Target, the Holliday junction DNA helicase subunit RuvA from Mycoplasmatota (possibly one domain of it): MLLYKLGEIVYKKSNNLIFGNKGDGYLVIVSDESRYKINEKVKLYLYEYITEYNKTTYGFKDFNELLLFLDLISIDKIGPKIAMGILDKGWENVVKLITQENWQEISKFPFVNESTARLLCVELSEKWTKIMNCKSKDKSSSKLKINKLKEILN

Starting binder, a 124-residue nanobody: QVQLVESGGGLVQAGDSLRLACAASGITGLMIHQGWFRQAPGKEREYIARISVADNYAYYADSVKGRYTISRDNAKNTAYLQMNSLKPEDTANYYCAALLLINRGGELVKEDYWGQGTQVTVSS

Backbone model:
Amino acid sequence: MLLYKLGEIVYKKSNNLIFGNKGDGYLVIVSDESRYKINEKVKLYLYEYITEYNKTTYGFKDFNELLLFLDLISIDKIGPKIAMGILDKGWENVVKLITQENWQEISKFPFVNESTARLLCVELSEKWTKIMNCKSKDKSSSKLKINKLKEILN
Amino acid sequence: QVQLVESGGGLVQAGDSLRLACAASGITGLMIHQGWFRQAPGKEREYIARISVADNYAYYADSVKGRYTISRDNAKNTAYLQMNSLKPEDTANYYCAALLLINRGGELVKEDYWGQGTQVTVSS
Repeated sequence: MLLYKLGEIVYKKSNNLIFGNKGDGYLVIVSDESRYKINEKVKLYLYEYITEYNKTTYGFKDFNELLLFLDLISIDKIGPKIAMGILDKGWENVVKLITQENWQEISKFPFVNESTARLLCVELSEKWTKIMNCKSKDKSSSKLKINKLKEILN
Repeated sequence: QVQLVESGGGLVQAGDSLRLACAASGITGLMIHQGWFRQAPGKEREYIARISVADNYAYYADSVKGRYTISRDNAKNTAYLQMNSLKPEDTANYYCAALLLINRGGELVKEDYWGQGTQVTVSS
């Protein structure tokens, strides 16, 4: 089940968070854990599953981080655990390597061999180049509009 | 139980168009993508196209790029394959496939599901 929640980080040890929302505590597994601080109020995108013995939830700070997770697990030989391990390098850094088609650096990730790294680049580079180009244009356009407005008001 | 049901196959003439549908039901877990493969008699199964469920991003095999369009109705959990400018070489059994992230024995795993296929026959 995929959703987002607003809440607070009440505990952190390595990649494991306890995320508090409306009086409930969620054990959430994240990547690149240095982005999270105890008592921080955050929005998390969550994928949750429940077993007879425990409840396990993956958490993502950004929608694009979640989207990259899903794209990674679509690649042969990449399951959820390997994908979270890849994202530990920082999702934006991973996207940079993908868009540069830098399979050499990607093959250095844990449990990612050369053929998997090449396949990942072939499959994902076009999509993520488009996503990052659109994001870059939006930032530039907003900054340019603000500067243009300041010129007019003077 | 996860089921994929294809429809829209049939006999058409070269140059015609056809629209296949793949309705997914009984979904447990998270669907990553839906897609299409085909198999002509005596040949290996061939990848055609897939669509990412999260953002509807479409991927195509080179053999059909420009002639086929994949789309998805997220509310109906249904993928569509619009096939234009059909050729006799497109004659095949067309299979829907889906990749899911599911809970199996307390562990998240990815798993492929397949439909039964729908026949497309293109006469000259």

Residues were numbered sequentially along each chain, not by an antibody scheme. All structures and outcomes were computed rather than measured, so every verdict on binding is a prediction from a modelled interface.

The site spanned strands, loops and helices of RuvA. The nanobody's CDR3 lay against target Tyr47, Tyr49 and Tyr58 and reached the stretch from Ile73 to Pro80. CDR1 touched target Leu2, Tyr47 and Ile73. From CDR2, Arg50 and Asp55 formed salt bridges with target Glu123 and Lys127, respectively. Each trial mutated the running best, initially the starting nanobody.

Trial 1 was A54V+L108P. Binder Ala54 in CDR2 had only grazed target Phe63, Leu67 and Leu70, while Leu108 in CDR3 had packed on target Tyr47, Tyr49 and Tyr58. Against the target, this form was predicted to perform better than the start, and it became the running best.

Val54 packed on target Leu70, Pro108 sat against target Tyr49, Tyr58 and Pro80, and binder Asn103 gained contact with target Thr51. Valine probably filled the hydrophobic patch more fully, and proline may have stiffened CDR3 while offering its ring to the tyrosines. Their contributions could not be separated.

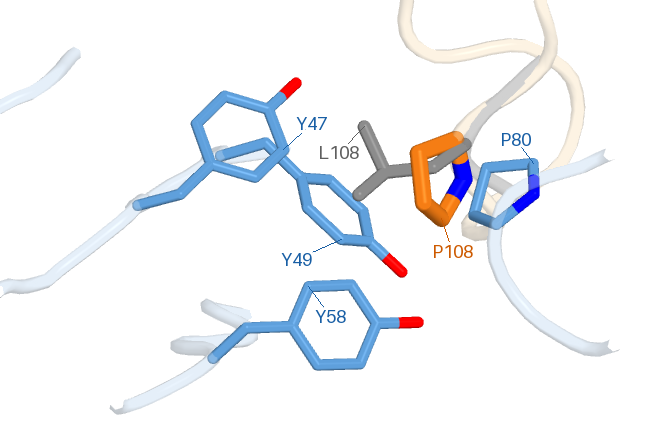
L108P beside target Tyr47, Tyr49, Tyr58 and Pro80, with the old side chain gray, the new one orange and target residues blue. Dashes in these pictures mark polar contacts in a single prediction; the text counts only contacts that most of the models share.

Trial 2 was I32E+Y57F+G106D. Binder Ile32 in CDR1 had rested on target Leu70 and Ile73, Tyr57 in CDR2 had leaned on target Lys127, and Gly106 in CDR3 had made a backbone hydrogen bond to target Tyr49. In this variant, the predicted interaction was greatly weakened, and the running best stayed.

No reliable pose emerged, leaving no new contacts to inspect. Putting a carboxylate against leucine and isoleucine was a plausible cause, since it would shed water without finding a polar partner, but the other mutations could also have contributed.

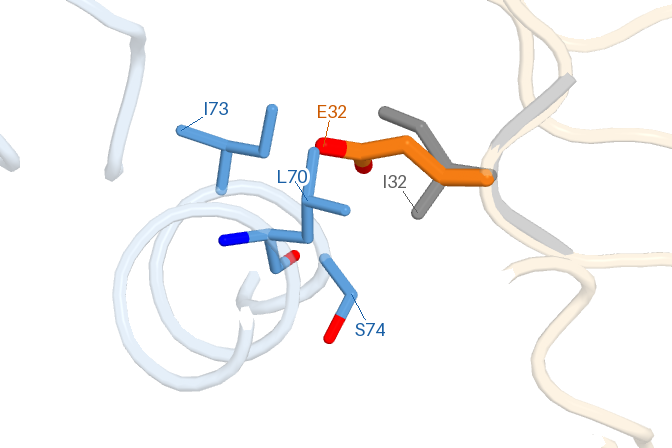
I32E overlaid on the earlier design's pose, near target Leu70, Ile73 and Ser74.

Trial 3 was G106E alone, replacing the CDR3 glycine whose backbone had bonded to target Tyr49. With G106E, the modelled interaction was reinforced, and the variant became the running best.

Glu106 itself only brushed target Tyr49, Asn54 and Thr56. Next to it, however, binder Gly105 gained backbone hydrogen bonds to target Tyr49 and Asn54. Binder Lys110 also gained packing on target Ile73, while Asn103 lost its contact with target Thr51. The benefit seemed indirect: replacing a flexible glycine may have favored a loop shape that presented the neighboring backbone better.

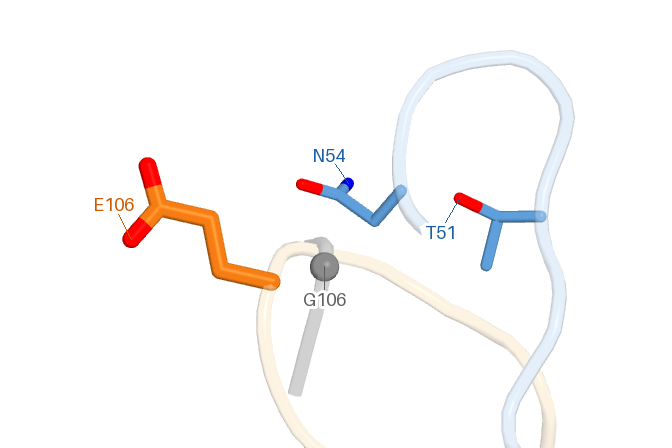
G106E with target Thr51 and Asn54.

Trial 4 was L30S+S52Q+N56G. Binder Leu30 in CDR1 had packed on target Leu2 and Tyr47. In CDR2, Ser52 had scarcely reached target Lys127, and Asn56 had no consistent partner. Carrying these mutations, the modelled complex appeared far less stable than the running best, and they were dropped.

Ser30 hydrogen-bonded to and packed on target Tyr47 but no longer engaged Leu2. Gln52 bonded to target Asp71 and Ser74, and Gly56 made no lasting contact. The pose shifted: binder Leu101 and Asn103 gained packing, but Arg104 and Gly105 lost backbone bonds to target Tyr49, and Val54 left target Phe63. The new polar contacts apparently did not repay these losses.

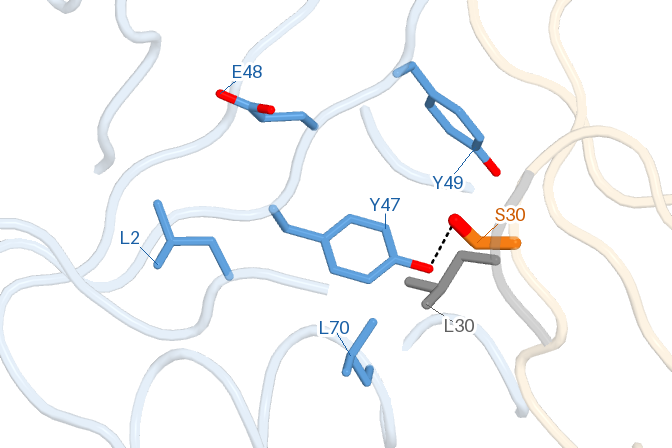
L30S with target Leu2, Tyr47, Tyr49 and Leu70.

Trial 5 was G105I+E107T+P108V, all in CDR3. Binder Gly105 had made backbone hydrogen bonds to target Tyr49 and Asn54, and Glu107 had done so to Tyr49. Pro108 had nestled among target Tyr47, Tyr49, Tyr58 and Pro80. By the model's reckoning, this variant was a much weaker binder than the running best, which was retained.

Ile105 merely skimmed target Asn54, and Thr107 target Lys81. Val108 kept most of the proline's partners, trading target Tyr47 for Thr56. Backbone bonds to target Tyr49 disappeared at binder positions 104, 105 and 107. All the incoming residues were beta-branched, which restricts the backbone and may have disfavored the turn those bonds required.

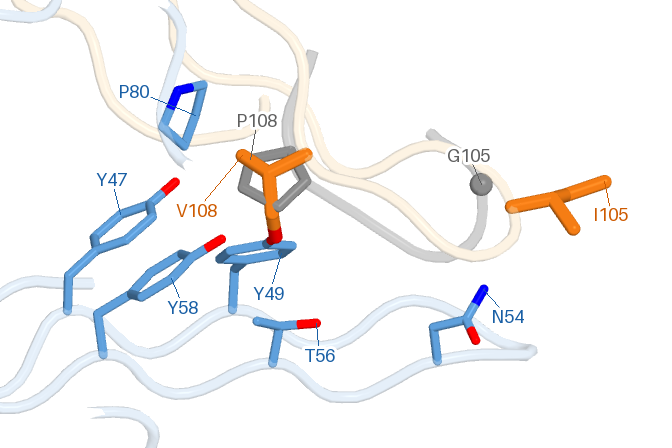
P108V and G105I with target Tyr47, Tyr49, Asn54, Thr56, Tyr58 and Pro80.

Trial 6 was L101W+E107T. Binder Leu101 in CDR3 had fitted between target Tyr47, Ile73 and Pro80, and Glu107 had bonded through its backbone to target Tyr49. Against the target, this form was predicted to perform far worse than the running best and was discarded.

The model could not place it with confidence. Tryptophan may have been too bulky for the leucine's niche. However, E107T had now appeared in two poor variants and could not be cleared.

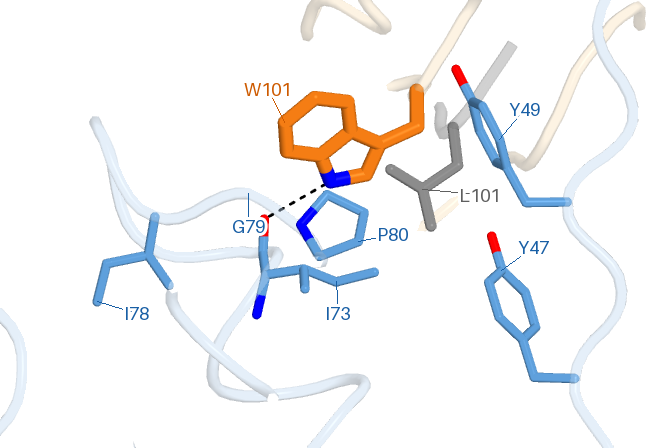
L101W with target Tyr47, Tyr49, Ile73, Ile78 and Pro80.

Trial 7 was S52Q+A58P, both in CDR2. Binder Ser52 had been at the edge of contact with target Lys127, and Ala58 had no steady partner. In this variant, the predicted interaction was preserved at about the same level, so the running best did not change.

Gln52 hydrogen-bonded to target Asp71, Ser74 and the backbone of Leu70. Pro58 stayed clear of the target, and binder Val54 lost its packing on target Phe63. The new bonds may simply have replaced bonds to water. Their tolerance here suggested that S52Q was not the main problem in trial 4.

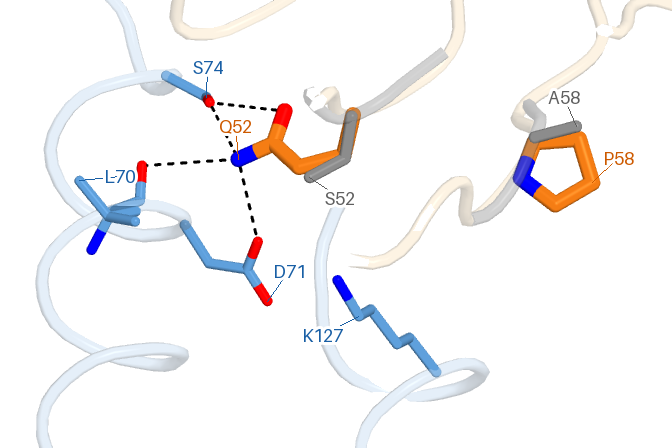
S52Q and A58P, shown with target Leu70, Asp71, Ser74 and Lys127.

Trial 8 was Y59N+E106Y. Binder Tyr59 in CDR2 had lightly touched target Asp71, Glu123, Leu124 and Lys127, and Glu106 had brushed target Tyr49, Asn54 and Thr56. Under these mutations, the modelled interaction was essentially undisturbed, and the running best stood.

Asn59 made no persistent contact. Tyr106 packed on target Tyr53 and formed a backbone bond to target Asn54. Binder Gly105 switched a backbone bond from target Asn54 to Thr51, and Asn103 lost its bond to the backbone of target Ile50. Gains and losses seemed to cancel, and position 106 apparently did not need a negative charge.

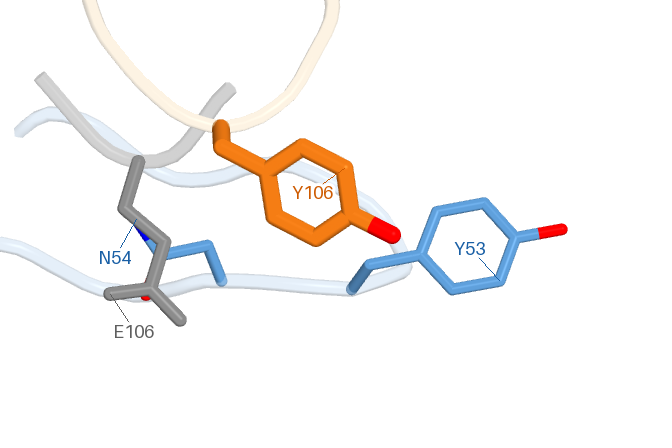
E106Y with target Tyr53 and Asn54.

Trial 9 was V54K. Binder Val54 had packed on target Phe63 and Leu70. Carrying V54K, the modelled complex appeared much less stable than the running best, which stayed in place.

No trustworthy pose was found. As the only mutation, the lysine accounted for the result. This patch had accommodated alanine and valine, and its nonpolar side chains probably left a long, charged residue with nothing to compensate for burial.

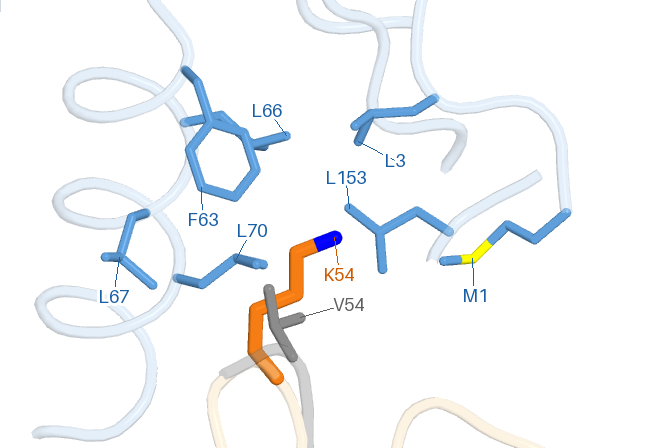
V54K with target Leu3, Phe63, Leu66, Leu67, Leu70 and Leu153.

Trial 10 was E106G+D112T. Binder Glu106 had made only glancing contact with target Tyr49, Asn54 and Thr56, and Asp112 in CDR3 had no regular partner. By the model's reckoning, this variant was a weaker binder than the running best and was not kept.

Gly106 grazed target Thr51 and Asn54, and Thr112 remained out of contact. Binder Arg104 and Gly105 lost their backbone bonds to target Tyr49, and Gly105 also lost target Asn54. This largely mirrored trial 3, pointing to the restored glycine as the likely cause.

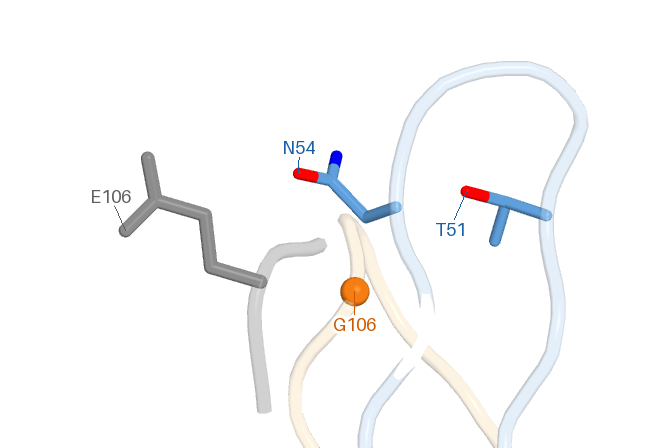
E106G with target Thr51 and Asn54.

Trial 11 was L30S alone, at the CDR1 leucine that had covered target Leu2 and Tyr47. Against the target, the L30S form was predicted to perform far worse than the running best and was set aside.

Ser30 hydrogen-bonded to target Tyr47, but the packing was gone. In CDR3, Gly105 and Glu107 lost backbone bonds to target Tyr49, and Pro108 came away from target Tyr47. The leucine thus seemed to help seat CDR3 as well, a job that a small polar residue could not do. L30S could by itself have explained trial 4.

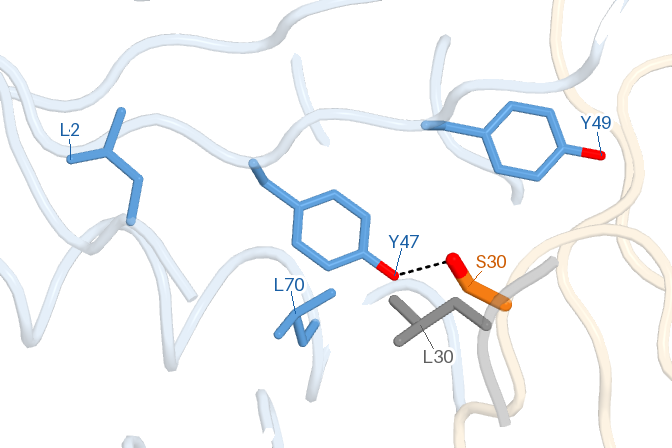
L30S with target Leu2, Tyr47, Tyr49 and Leu70.

Trial 12 was Y57R+G105H+K110N. Binder Tyr57 had packed on target Lys127 and hydrogen-bonded to Lys130, and Gly105 had bonded through its backbone to target Tyr49 and Asn54. Lys110 in CDR3 had packed on target Ile73 and bonded to the backbone of Ile73, Ile75 and Ile78. In this variant, the predicted interaction was severely weakened, and the running best remained.

The complex had no dependable pose, and each mutation was suspect. Asparagine was probably too short and lacked the charge to replace a lysine amine among backbone carbonyls. Arginine brought positive charge near target lysines, and histidine may have crowded the CDR3 turn.

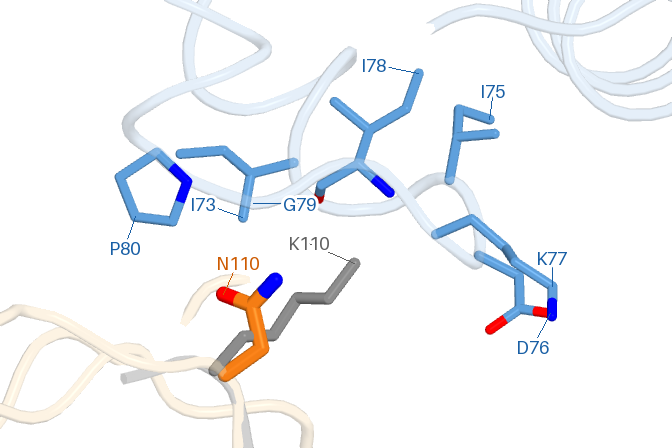
K110N overlaid on the earlier design's pose, near target Ile73, Ile75, Asp76, Lys77 and Ile78.

Trial 13 was H33T+N56G+D112T. Binder His33 in CDR1 had just reached target Ser74, while Asn56 and Asp112 had no stable contacts. Due to this combination, the modelled interaction was reinforced, and the variant became the running best.

Thr33 still only skimmed target Ser74, Gly56 brushed target Lys148, and Thr112 had no partner. Binder Ile32 gained packing on target Leu70, while Val54 lost target Phe63. These small shifts did not explain the gain, and no single mutation could be credited. N56G and D112T had each appeared in a poorer variant, showing how companions can obscure a mutation's effect.

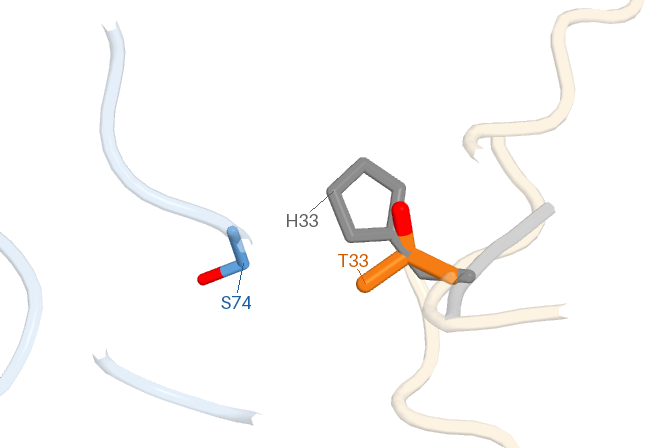
H33T with target Ser74.

Trial 14 was Y59H+L99I+G105P. Binder Tyr59 had loosely touched target Asp71, Glu123, Leu124 and Lys127. In CDR3, Leu99 had packed on target Ser74, and Gly105 had made backbone bonds to target Tyr49 and Asn54. Carrying these mutations, the modelled complex appeared far less stable than the running best, and none was carried forward.

His59 made no steady contact, and Ile99 hardly reached target Ser74. Pro105 kept a backbone bond to target Asn54 but not Tyr49. Binder Leu30 lost target Leu2, Ile32 lost target Leu70, and Glu107 lost a salt bridge to target Lys81. Proline's constrained backbone, which lacks an amide hydrogen, may have disrupted the turn, though the altered branching at position 99 could also have mattered.

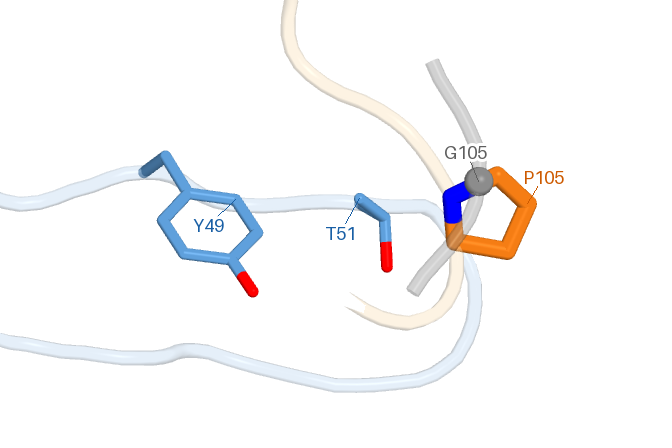
G105P with target Tyr49 and Thr51.

Trial 15 was G56Y. Binder Gly56 had made only faint contact with target Lys148. By the model's reckoning, the variant was about as good a binder as the running best, which was kept.

Tyr56 packed on target Lys148. A ring resting on a flexible, probably exposed lysine may have added little, and the position evidently had room for very different sizes.

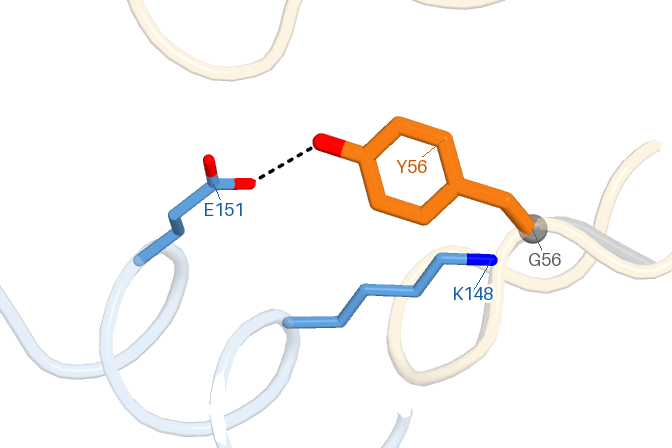
G56Y with target Lys148 and Glu151.

Trial 16 was D55W. Binder Asp55 had packed on target Leu67 and formed a salt bridge with target Lys127. Against the target, the D55W form was predicted to perform far worse than the running best and was rejected.

No credible pose was obtained. Tryptophan removed the charge pairing and added considerable bulk, and either change could have dislodged CDR2.

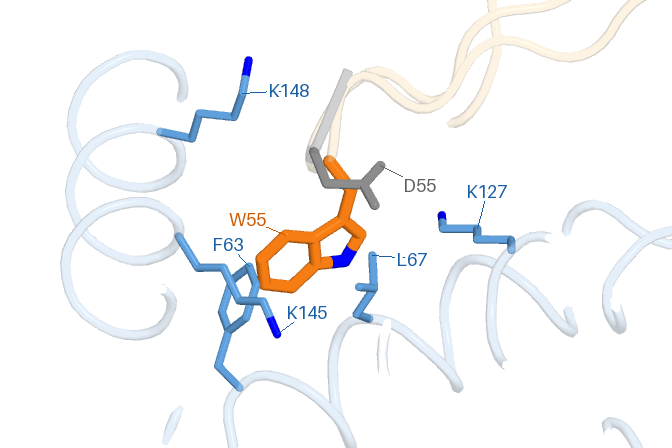
D55W overlaid on the earlier design's pose, near target Phe63, Leu67, Lys127, Lys145 and Lys148.

The overall best was the trial 13 design, carrying H33T+A54V+N56G+G106E+L108P+D112T. It was predicted to bind far better than the start, with a confidently modelled interface.

Final binder sequence: QVQLVESGGGLVQAGDSLRLACAASGITGLMITQGWFRQAPGKEREYIARISVVDGYAYYADSVKGRYTISRDNAKNTAYLQMNSLKPEDTANYYCAALLLINRGEEPVKETYWGQGTQVTVSS

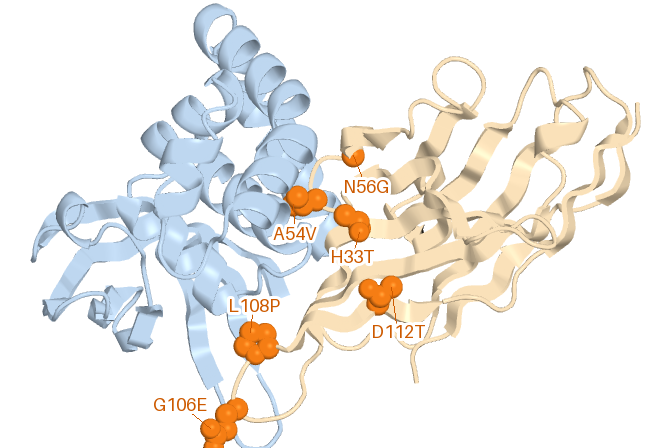
The whole final complex, with the target pale blue, the binder pale orange and side chains that differ from the start as orange spheres.

Overall, the predictions favored hydrophobic side chains of moderate size on the target's nonpolar patches. Binder Leu30 covered target Leu2 and Tyr47, Ile32 met Leu70, Val53 and Val54 met Ile152, with Val54 also on Leu70, and Leu101 fitted between Tyr47, Ile73 and Pro80. They also favored a CDR3 shaped to offer the backbone of residues 104, 105 and 107 to target Tyr49, with glycine at 105, glutamate or perhaps tyrosine at 106, and proline at 108 against the target's tyrosines. The polar anchors were binder Asp55 with target Lys127, Arg50 with Glu123, Glu107 with Lys81, and Lys110 with the backbone of Ile73, Ile75 and Ile78.

The clearest things to avoid, each tested alone, were serine at binder position 30, lysine at 54 and tryptophan at 55. Charge at 32, bulk at 101 and replacement of Gly105, Glu107 or Lys110 were disfavored only in combinations. Positions 52, 56, 58 and 59 could tolerate change, but new contacts from Gln52 or Tyr56 brought no clear predicted gain.